# Mutants of a minibinder against a Marinomonas methylamine utilization protein

The target is a methylamine utilization protein from Marinomonas.

Target sequence: MRYLLVGLCSLWLQTASAEIAMQVLDQDQQPVTDAVVFVTDKAVSSPADSAVMDQIDESFVPRVLVVQKGQFVRFPNSDDIRHHVYSFSEPKSFEIKLYKGSDIAPIQFDKPGLVILGCNIHDDMIGYIFVADNEYAVKTNEQGWVTLPVEAGDSVSIWNERFVEGVDTIKRFDVGNDARQTVMLDLFPSIEVSDHSDHGSDW

Starting binder sequence: MYEEIKEAAKKLLPDEEFEKELRKNGISERYHPGLRFYFKFFMHRFYMMLKYLGIEKPSEEELRKAIKKALELLRKDFKKFEQ

Co-folded model of the target and the binder:
Amino acid sequence: MRYLLVGLCSLWLQTASAEIAMQVLDQDQQPVTDAVVFVTDKAVSSPADSAVMDQIDESFVPRVLVVQKGQFVRFPNSDDIRHHVYSFSEPKSFEIKLYKGSDIAPIQFDKPGLVILGCNIHDDMIGYIFVADNEYAVKTNEQGWVTLPVEAGDSVSIWNERFVEGVDTIKRFDVGNDARQTVMLDLFPSIEVSDHSDHGSDW
Amino acid sequence: MYEEIKEAAKKLLPDEEFEKELRKNGISERYHPGLRFYFKFFMHRFYMMLKYLGIEKPSEEELRKAIKKALELLRKDFKKFEQ
Repeated sequence: MRYLLVGLCSLWLQTASAEIAMQVLDQDQQPVTDAVVFVTDKAVSSPADSAVMDQIDESFVPRVLVVQKGQFVRFPNSDDIRHHVYSFSEPKSFEIKLYKGSDIAPIQFDKPGLVILGCNIHDDMIGYIFVADNEYAVKTNEQGWVTLPVEAGDSVSIWNERFVEGVDTIKRFDVGNDARQTVMLDLFPSIEVSDHSDHGSDW
Repeated sequence: MYEEIKEAAKKLLPDEEFEKELRKNGISERYHPGLRFYFKFFMHRFYMMLKYLGIEKPSEEELRKAIKKALELLRKDFKKFEQ
């Protein structure tokens, strides 16, 4: 009687990677946070759930929100003061006048492209909604990494607010052979407005 | 350094003159805060470009050109906000 049940079968779960890890760096080799990396040939359906763009500590949270074409976005205001939300961007123009709380109807973003949110009492709040065209899209983390469902020879596109060519610039990159690889962008310097009590720099 | 440049730009186009420009183009007052934000957003990108290029002091003429270009970018969308 042999119950030599072979652990061999479980060792064959090694698949060719369908995923590549990519790190996005600037020209000073610093990680680029909130870069949007998307794959034109990787269709995805639009999520049914609304996305959230909140307002906390006089900031849009998140600073960069990725949504799919046709998705709704809710704009709660979790801050202690009232805020406006403005957009005059081509994909979606709208205004939400001074409000608090979360009793605002969701807004549909049905045109792909970049939506710049801004302007309230303080003038220096900036947020972005990146409306993807039903294509796989993710943001880089704090160390500049994403994981992408791509293979060598595929192409990816990258957006980041700091492109020197313009805020609406998209750049395309070929995917190399390595499972982990790096892309370097030519970006404006990061402006780190850390928590400072001054705020005086109203522009 | 860049604070000095910001102050120089404010002297070339004070907020009151910007508001007058919007009124002359028939822009509803309710859009003025948002459009002022976008103007400042474009000017901020100009300041970042100066830092990127290592330029400490642009000429007054360069500042006027940047202001003019920022206004031009805004004007492309003015038709959305008439009436």

All structures and effects on binding described here are computed predictions, not measurements.

## F41Y and M48V

The first mutant alters two residues on helix 3 of the starting binder. Phe41 lies against the target's Ile116, Ile126 and Val167, and Met48 against its Phe188 and Ile191. As far as predicted binding goes, F41Y with M48V is strongly detrimental, so the start remains the working design.

No reliable complex emerges. A hydroxyl among nonpolar side chains may be costly, or valine may be too short, but the effects cannot be separated.

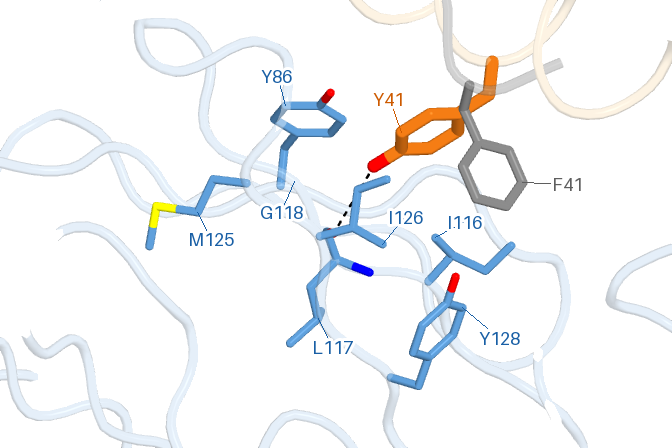
F41Y near target Ile116, Ile126 and Tyr128, with the old side chain gray, the new one orange and target residues blue. Only one of the repeated predictions is pictured each time, with dashes for its possible hydrogen bonds; the text goes by what most predictions agree on, which may be fewer bonds.

## L35M and F41A

L35M replaces a leucine resting on target Phe88, and F41A removes the ring that meets target Ile116, Ile126 and Val167. The pair pushes predicted binding downward and is not kept.

The binder's placement becomes uncertain. Alanine probably leaves the hydrophobic patch uncovered, although the more flexible methionine may also contribute.

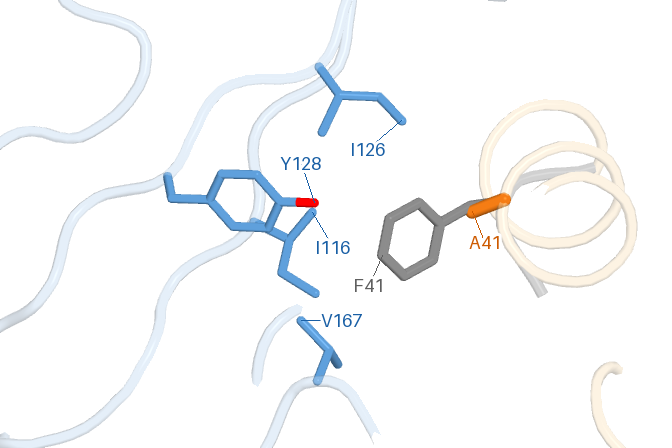
F41A with target Ile116, Ile126, Tyr128 and Val167.

## Y38F

Binder Tyr38, on helix 3, contacts target Ser87, Phe88 and Ile116 and hydrogen-bonds to the backbone of the latter two. Y38F removes only its hydroxyl. The mutation is predicted to render the binder far more potent at binding the target, and this mutant becomes the working design.

Phe38 gives up the hydrogen bonds but keeps those neighbors and adds target Tyr86. Elsewhere, binder Arg30 gains a salt bridge to target Glu95. A buried hydroxyl must shed its water, and the bonds it makes here probably do not repay that cost.

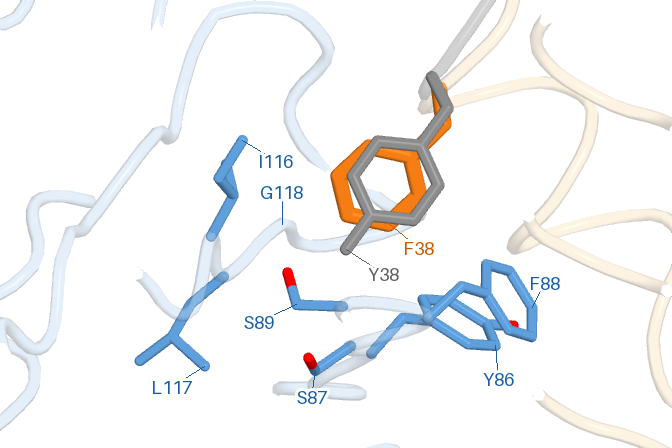
Y38F with target Tyr86, Ser87, Phe88 and Ile116.

## R30M, Y47W and Y52M

On binder helix 3, Arg30 pairs with target Glu95 and Tyr47 leans on target Trp203. Binder Tyr52 touches target Val164 and Phe188 and hydrogen-bonds to Asp186. For the mutant carrying R30M, Y47W and Y52M, predicted affinity is far lower than for the working design.

It has no dependable binding mode. Methionine can replace neither the salt bridge nor the tyrosine's hydrogen bond, and tryptophan adds bulk, so any of the three could be responsible.

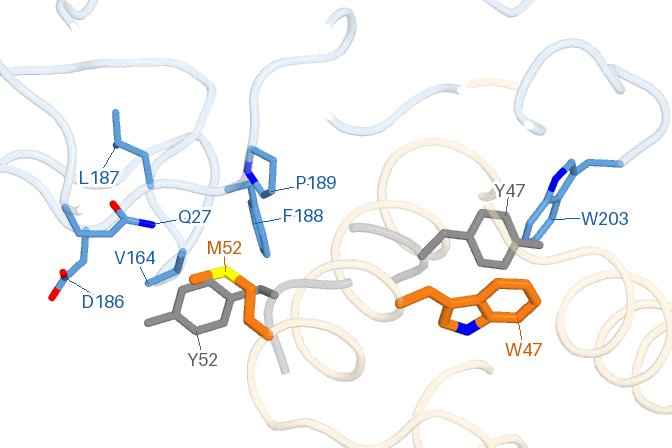
Y52M and Y47W with target Val164, Asp186, Phe188 and Trp203.

## F41I, M48H and F81L

Binder Phe41 covers target Ile116, Ile126 and Val167, while Met48 meets target Phe188, Pro189 and Ile191. From binder helix 4, Phe81 reaches target Phe88 and Ser93. Placed in the working design, F41I, M48H and F81L shift modelled binding very unfavorably.

The complex cannot be modelled with confidence. Removing two aromatic rings and setting a polar histidine against a nonpolar surface plausibly weakens several patches at once.

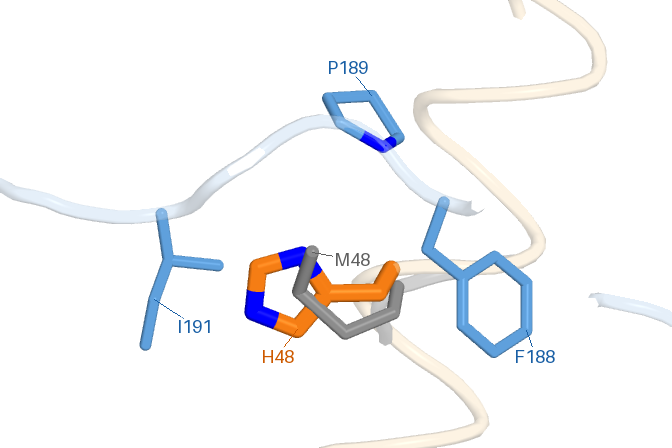
M48H, laid onto the earlier design's pose, with target Phe188, Pro189 and Ile191.

## K6M, R45A and Y52I

Lys6, on binder helix 1, engages target Ser201, Asp202 and Trp203. Binder Arg45 hydrogen-bonds to the backbone of target Glu161 and Phe163, and binder Tyr52 to target Asp186. For predicted binding, the combination of K6M, R45A and Y52I is highly detrimental.

The binder adopts a different pose, in which Met6 has no lasting contact, Ala45 grazes target Tyr86 and Ile52 lands on target His84. The lost polar interactions may together help set the binder's orientation.

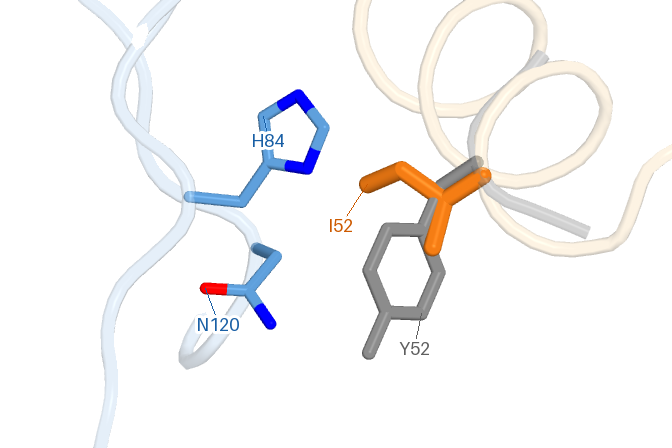
Y52I, with the old binder laid onto the new pose, near target His84 and Asn120.

## F38V and K80W

Binder Phe38 sits among target Tyr86, Ser87, Phe88 and Ile116, and Lys80 on binder helix 4 rests against target Glu90. Together, F38V and K80W push expected binding downward.

The pose shifts, with Val38 only brushing target Phe88 and Trp80 settling against that same ring. Valine is likely too small for the space phenylalanine fills, though the tryptophan could also displace the binder.

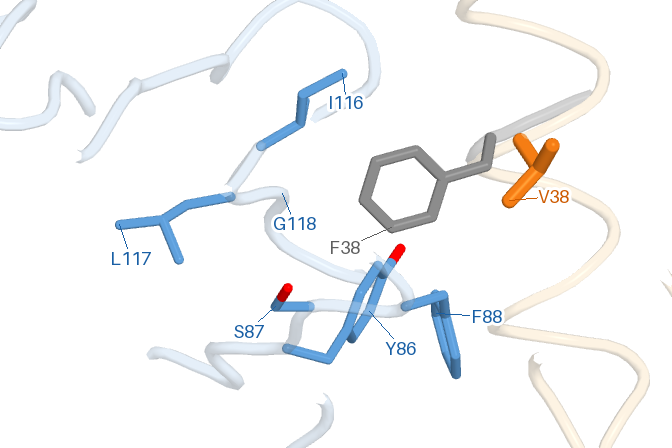
F38V with target Tyr86, Ser87, Phe88 and Ile116.

## H44K and M49Q

On binder helix 3, His44 makes only glancing contact with target Ile191, Asp202 and Trp203, and Met49 lies on target Phe188. H44K and M49Q render the binder neither clearly more nor less potent in predicted binding, and are not carried forward.

Lys44 forms a salt bridge with target Asp124, while Gln49 stays on target Phe188 and hydrogen-bonds to the Val164 backbone. Packing against target Gly166 and Pro189 is lost. That loss, along with the cost of desolvating polar groups, may cancel the new bonds.

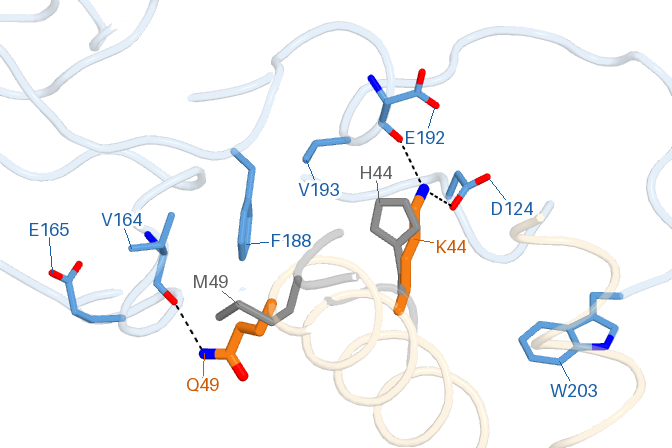
H44K and M49Q with target Asp124, Val164 and Phe188.

## F81A

F81A alone removes the binder ring that contacts target Phe88 and Ser93. This mutant's computed affinity is far lower than that of the working design.

No convincing pose remains. Binder Phe81 probably joins Leu35 and Phe38 in enclosing target Phe88, and it may also brace helix 4 against helix 3. A methyl group would do little of either.

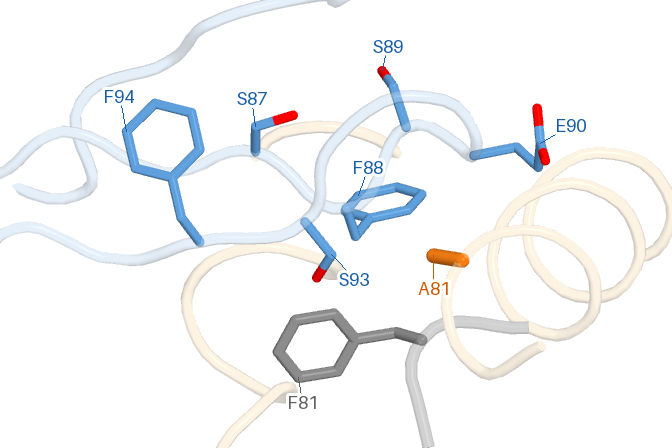
F81A with target Phe88, Ser93 and Phe94.

## R45K

Binder Arg45 hydrogen-bonds to the backbone of target Glu161 and Phe163 and lies along target Gly166, Val167 and Phe188. R45K preserves its positive charge. In the working design, the mutation causes a large unfavorable shift in predicted binding.

The mutant cannot be placed reliably, which suggests that charge alone is insufficient. Arginine's flat guanidinium group can donate hydrogen bonds to separate backbone carbonyls, in a geometry that the shorter lysine probably cannot match.

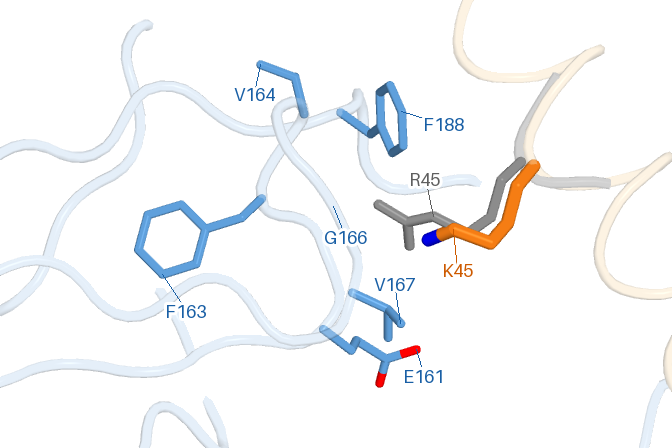
R45K, laid onto the earlier design's pose, with target Glu161, Phe163, Val167 and Phe188.

## A9V, M48L and K80R

Ala9 on binder helix 1 has no persistent target contact. Binder Met48 touches target Phe188, Pro189 and Ile191, and binder Lys80 touches target Glu90. In terms of predicted binding, A9V, M48L and K80R are jointly beneficial, and all three enter the working design.

Val9 reaches target Trp203, to which binder Tyr2 now also hydrogen-bonds. Leu48 retains only target Phe188, and Arg80 stays on target Glu90. Fuller packing around the tryptophan is a plausible cause, but no mutation can be credited separately.

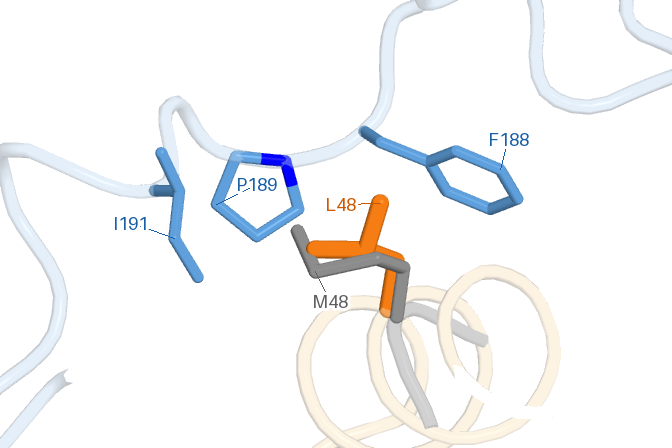
M48L with target Phe188, Pro189 and Ile191.

## G34Y and L48V

Gly34 on binder helix 3 skims target Tyr86 and Phe88, and binder Leu48 rests on target Phe188. G34Y with L48V pushes predicted binding sharply downward.

No trustworthy pose results. Glycine may allow a close approach that a tyrosine blocks. Valine is also shorter than leucine and less suited to a helix, but both mutants containing Val48 carry a second mutation, so its share is unknown.

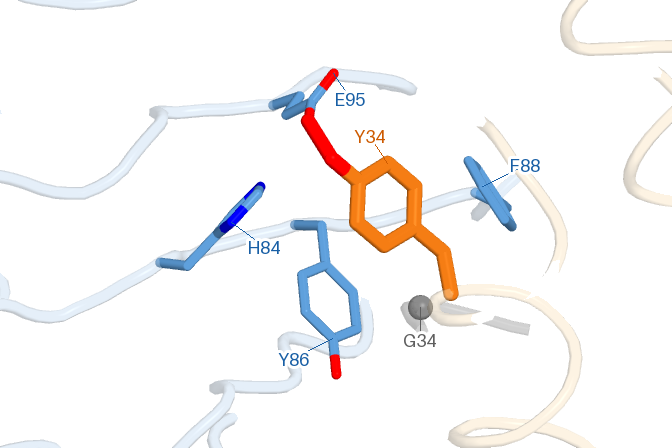
G34Y with target His84, Tyr86, Phe88 and Glu95.

## K10F and R80Y

Lys10 on binder helix 1 lies against target Trp203 and hydrogen-bonds to its backbone, while binder Arg80 contacts target Glu90. K10F and R80Y are expected to render the binder less potent at binding the target, and are dropped.

Phe10 finds no stable partner, and Tyr80 scarcely reaches target Glu90 and Ser93. Flexible, positive side chains may suit the target's chain end and its glutamate better than rigid rings do.

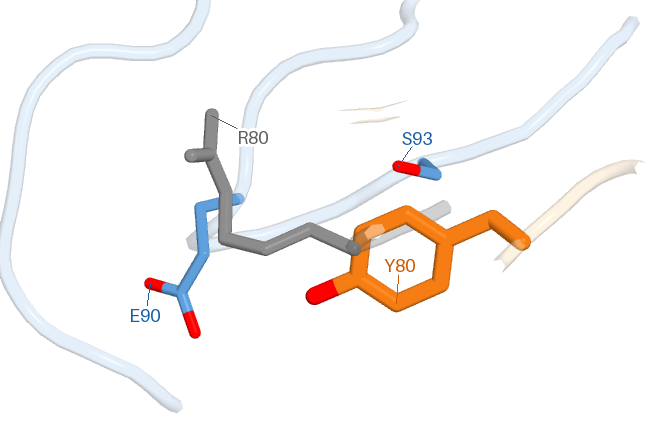
R80Y, with the old binder laid onto the new pose, near target Glu90 and Ser93.

## R30E

Binder Arg30 forms a salt bridge with target Glu95 but sits near the like-charged target Lys97, and its backbone hydrogen-bonds to target Tyr86. R30E reverses the charge. Predicted affinity is similar to that of the working design, which stays unchanged.

Glu30 keeps the backbone bond and now faces a like charge in target Glu95. With target charges of both signs nearby, this position may have little preference for either.

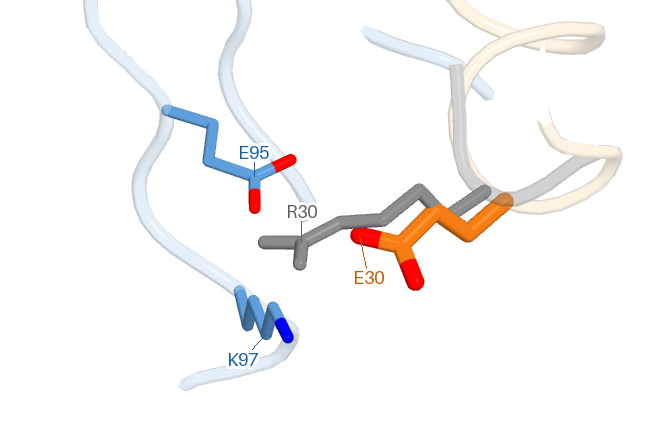
R30E with target Glu95 and Lys97.

## I5F and R30E

This mutant combines the same reversal beside target Glu95 and Lys97 with I5F, at a helix 1 position that has no consistent target contact. Placed in the working design, the pair shifts predicted binding favorably, and both mutations are kept.

Phe5 only grazes target Trp203. Glu30 now forms a salt bridge with target Lys97, while remaining near Glu95. Since R30E alone is about neutral, the gain appears to require I5F, by itself or through the combination. Its slight contact does not explain the effect.

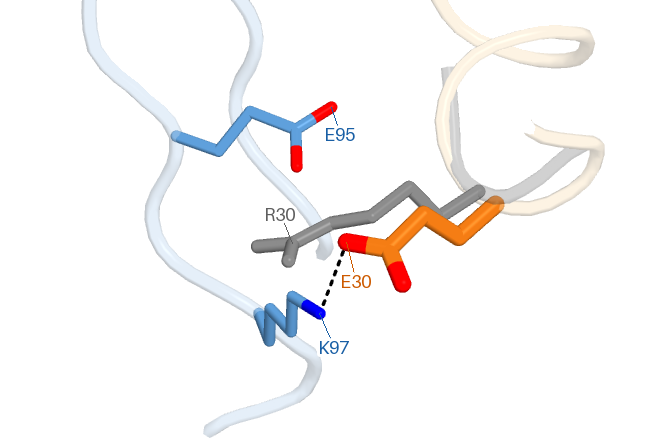
R30E in the double mutant, with target Glu95 and Lys97.

## K6R, F41I and R80F

Binder Lys6 pairs with target Asp202 and leans on Trp203. Binder Phe41 covers target Ile116, Ile126 and Val167, and binder Arg80 meets target Glu90. As far as modelled binding goes, K6R, F41I and R80F together are strongly detrimental.

Arg6 keeps target Trp203 but loses the salt bridge, Ile41 reaches only target Ile126, and Phe80 remains on target Glu90. Poorer coverage at position 41 is a likely contributor, consistent with the earlier F41I mutant, although neither isolates it.

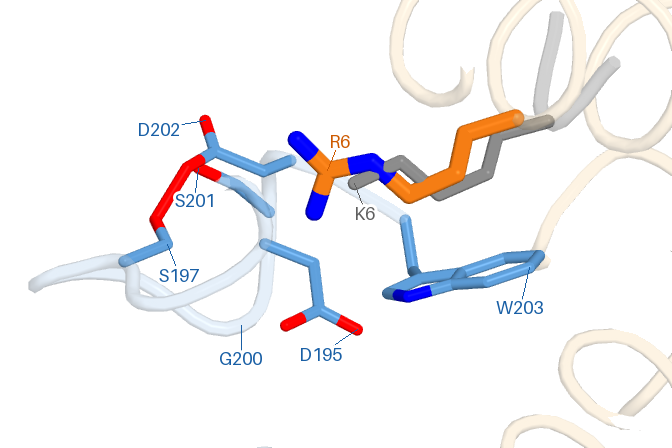
K6R with target Ser201, Asp202 and Trp203.

## F38E

Binder Phe38 now contacts target Tyr86, Ser87, Phe88, Ile116 and Leu117. F38E exchanges its ring for an acidic side chain. The mutation pushes predicted binding steeply downward.

Glu38 touches only target Phe88. It probably both underfills the site and brings a charge into nonpolar surroundings, which agrees with the predicted preference for phenylalanine over tyrosine here.

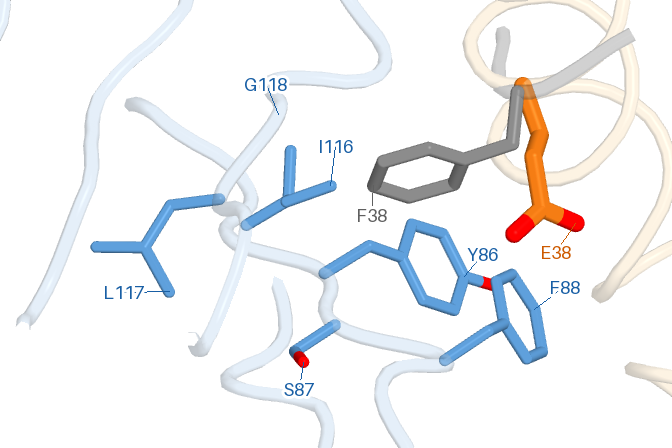
F38E with target Tyr86, Phe88, Ile116 and Leu117.

## The final design and what the target favors

The best design carries I5F, A9V, R30E, Y38F, M48L and K80R. It is predicted to bind far better than the start, with a confidently modelled interface.

Final binder sequence: MYEEFKEAVKKLLPDEEFEKELRKNGISEEYHPGLRFFFKFFMHRFYLMLKYLGIEKPSEEELRKAIKKALELLRKDFKRFEQ

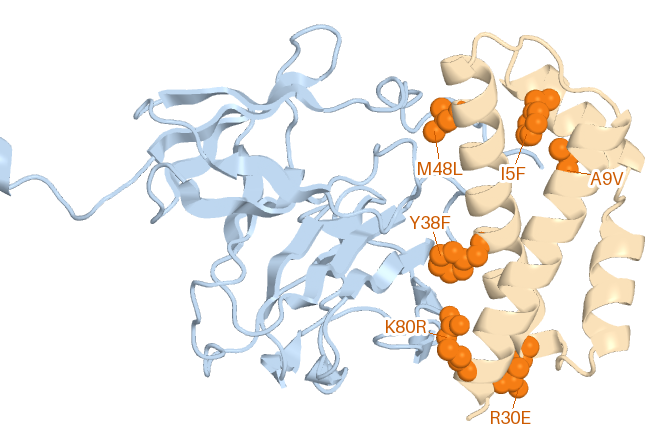
The final complex, with the target pale blue, the binder pale orange and side chains that differ from the start as orange spheres.

The predictions favor a largely hydrophobic face on binder helix 3, supported by helices 1 and 4. Single mutations give the clearest evidence at three binder positions. Position 38 favors phenylalanine beside target Tyr86, Phe88 and Ile116. Position 81 favors phenylalanine over alanine against target Phe88, and position 45 favors arginine over lysine for bonding to the backbone of target Glu161 and Phe163.

Combined mutations give less direct support to binder Phe41 on target Ile116, Ile126 and Val167, to leucine or methionine at binder position 48 on target Phe188, and to binder Tyr52 at target Asp186. In the best design, binder Lys6, Val9 and Lys10 surround target Trp203, with binder Phe5 nearby, and binder Arg80 sits by target Glu90. Binder position 30 accepts either charge, and positions 44 and 49 tolerate lysine and glutamine.

The predictions disfavor a hydroxyl or a negative charge at binder position 38. More tentatively, they disfavor smaller side chains at 38, 41 and 48, bulk at 34, and aromatic rings at 10 and 80. Added hydrogen bonds and salt bridges do not by themselves improve predicted binding, so the nonpolar packing and the backbone bonds of binder Arg45 are the first things to preserve.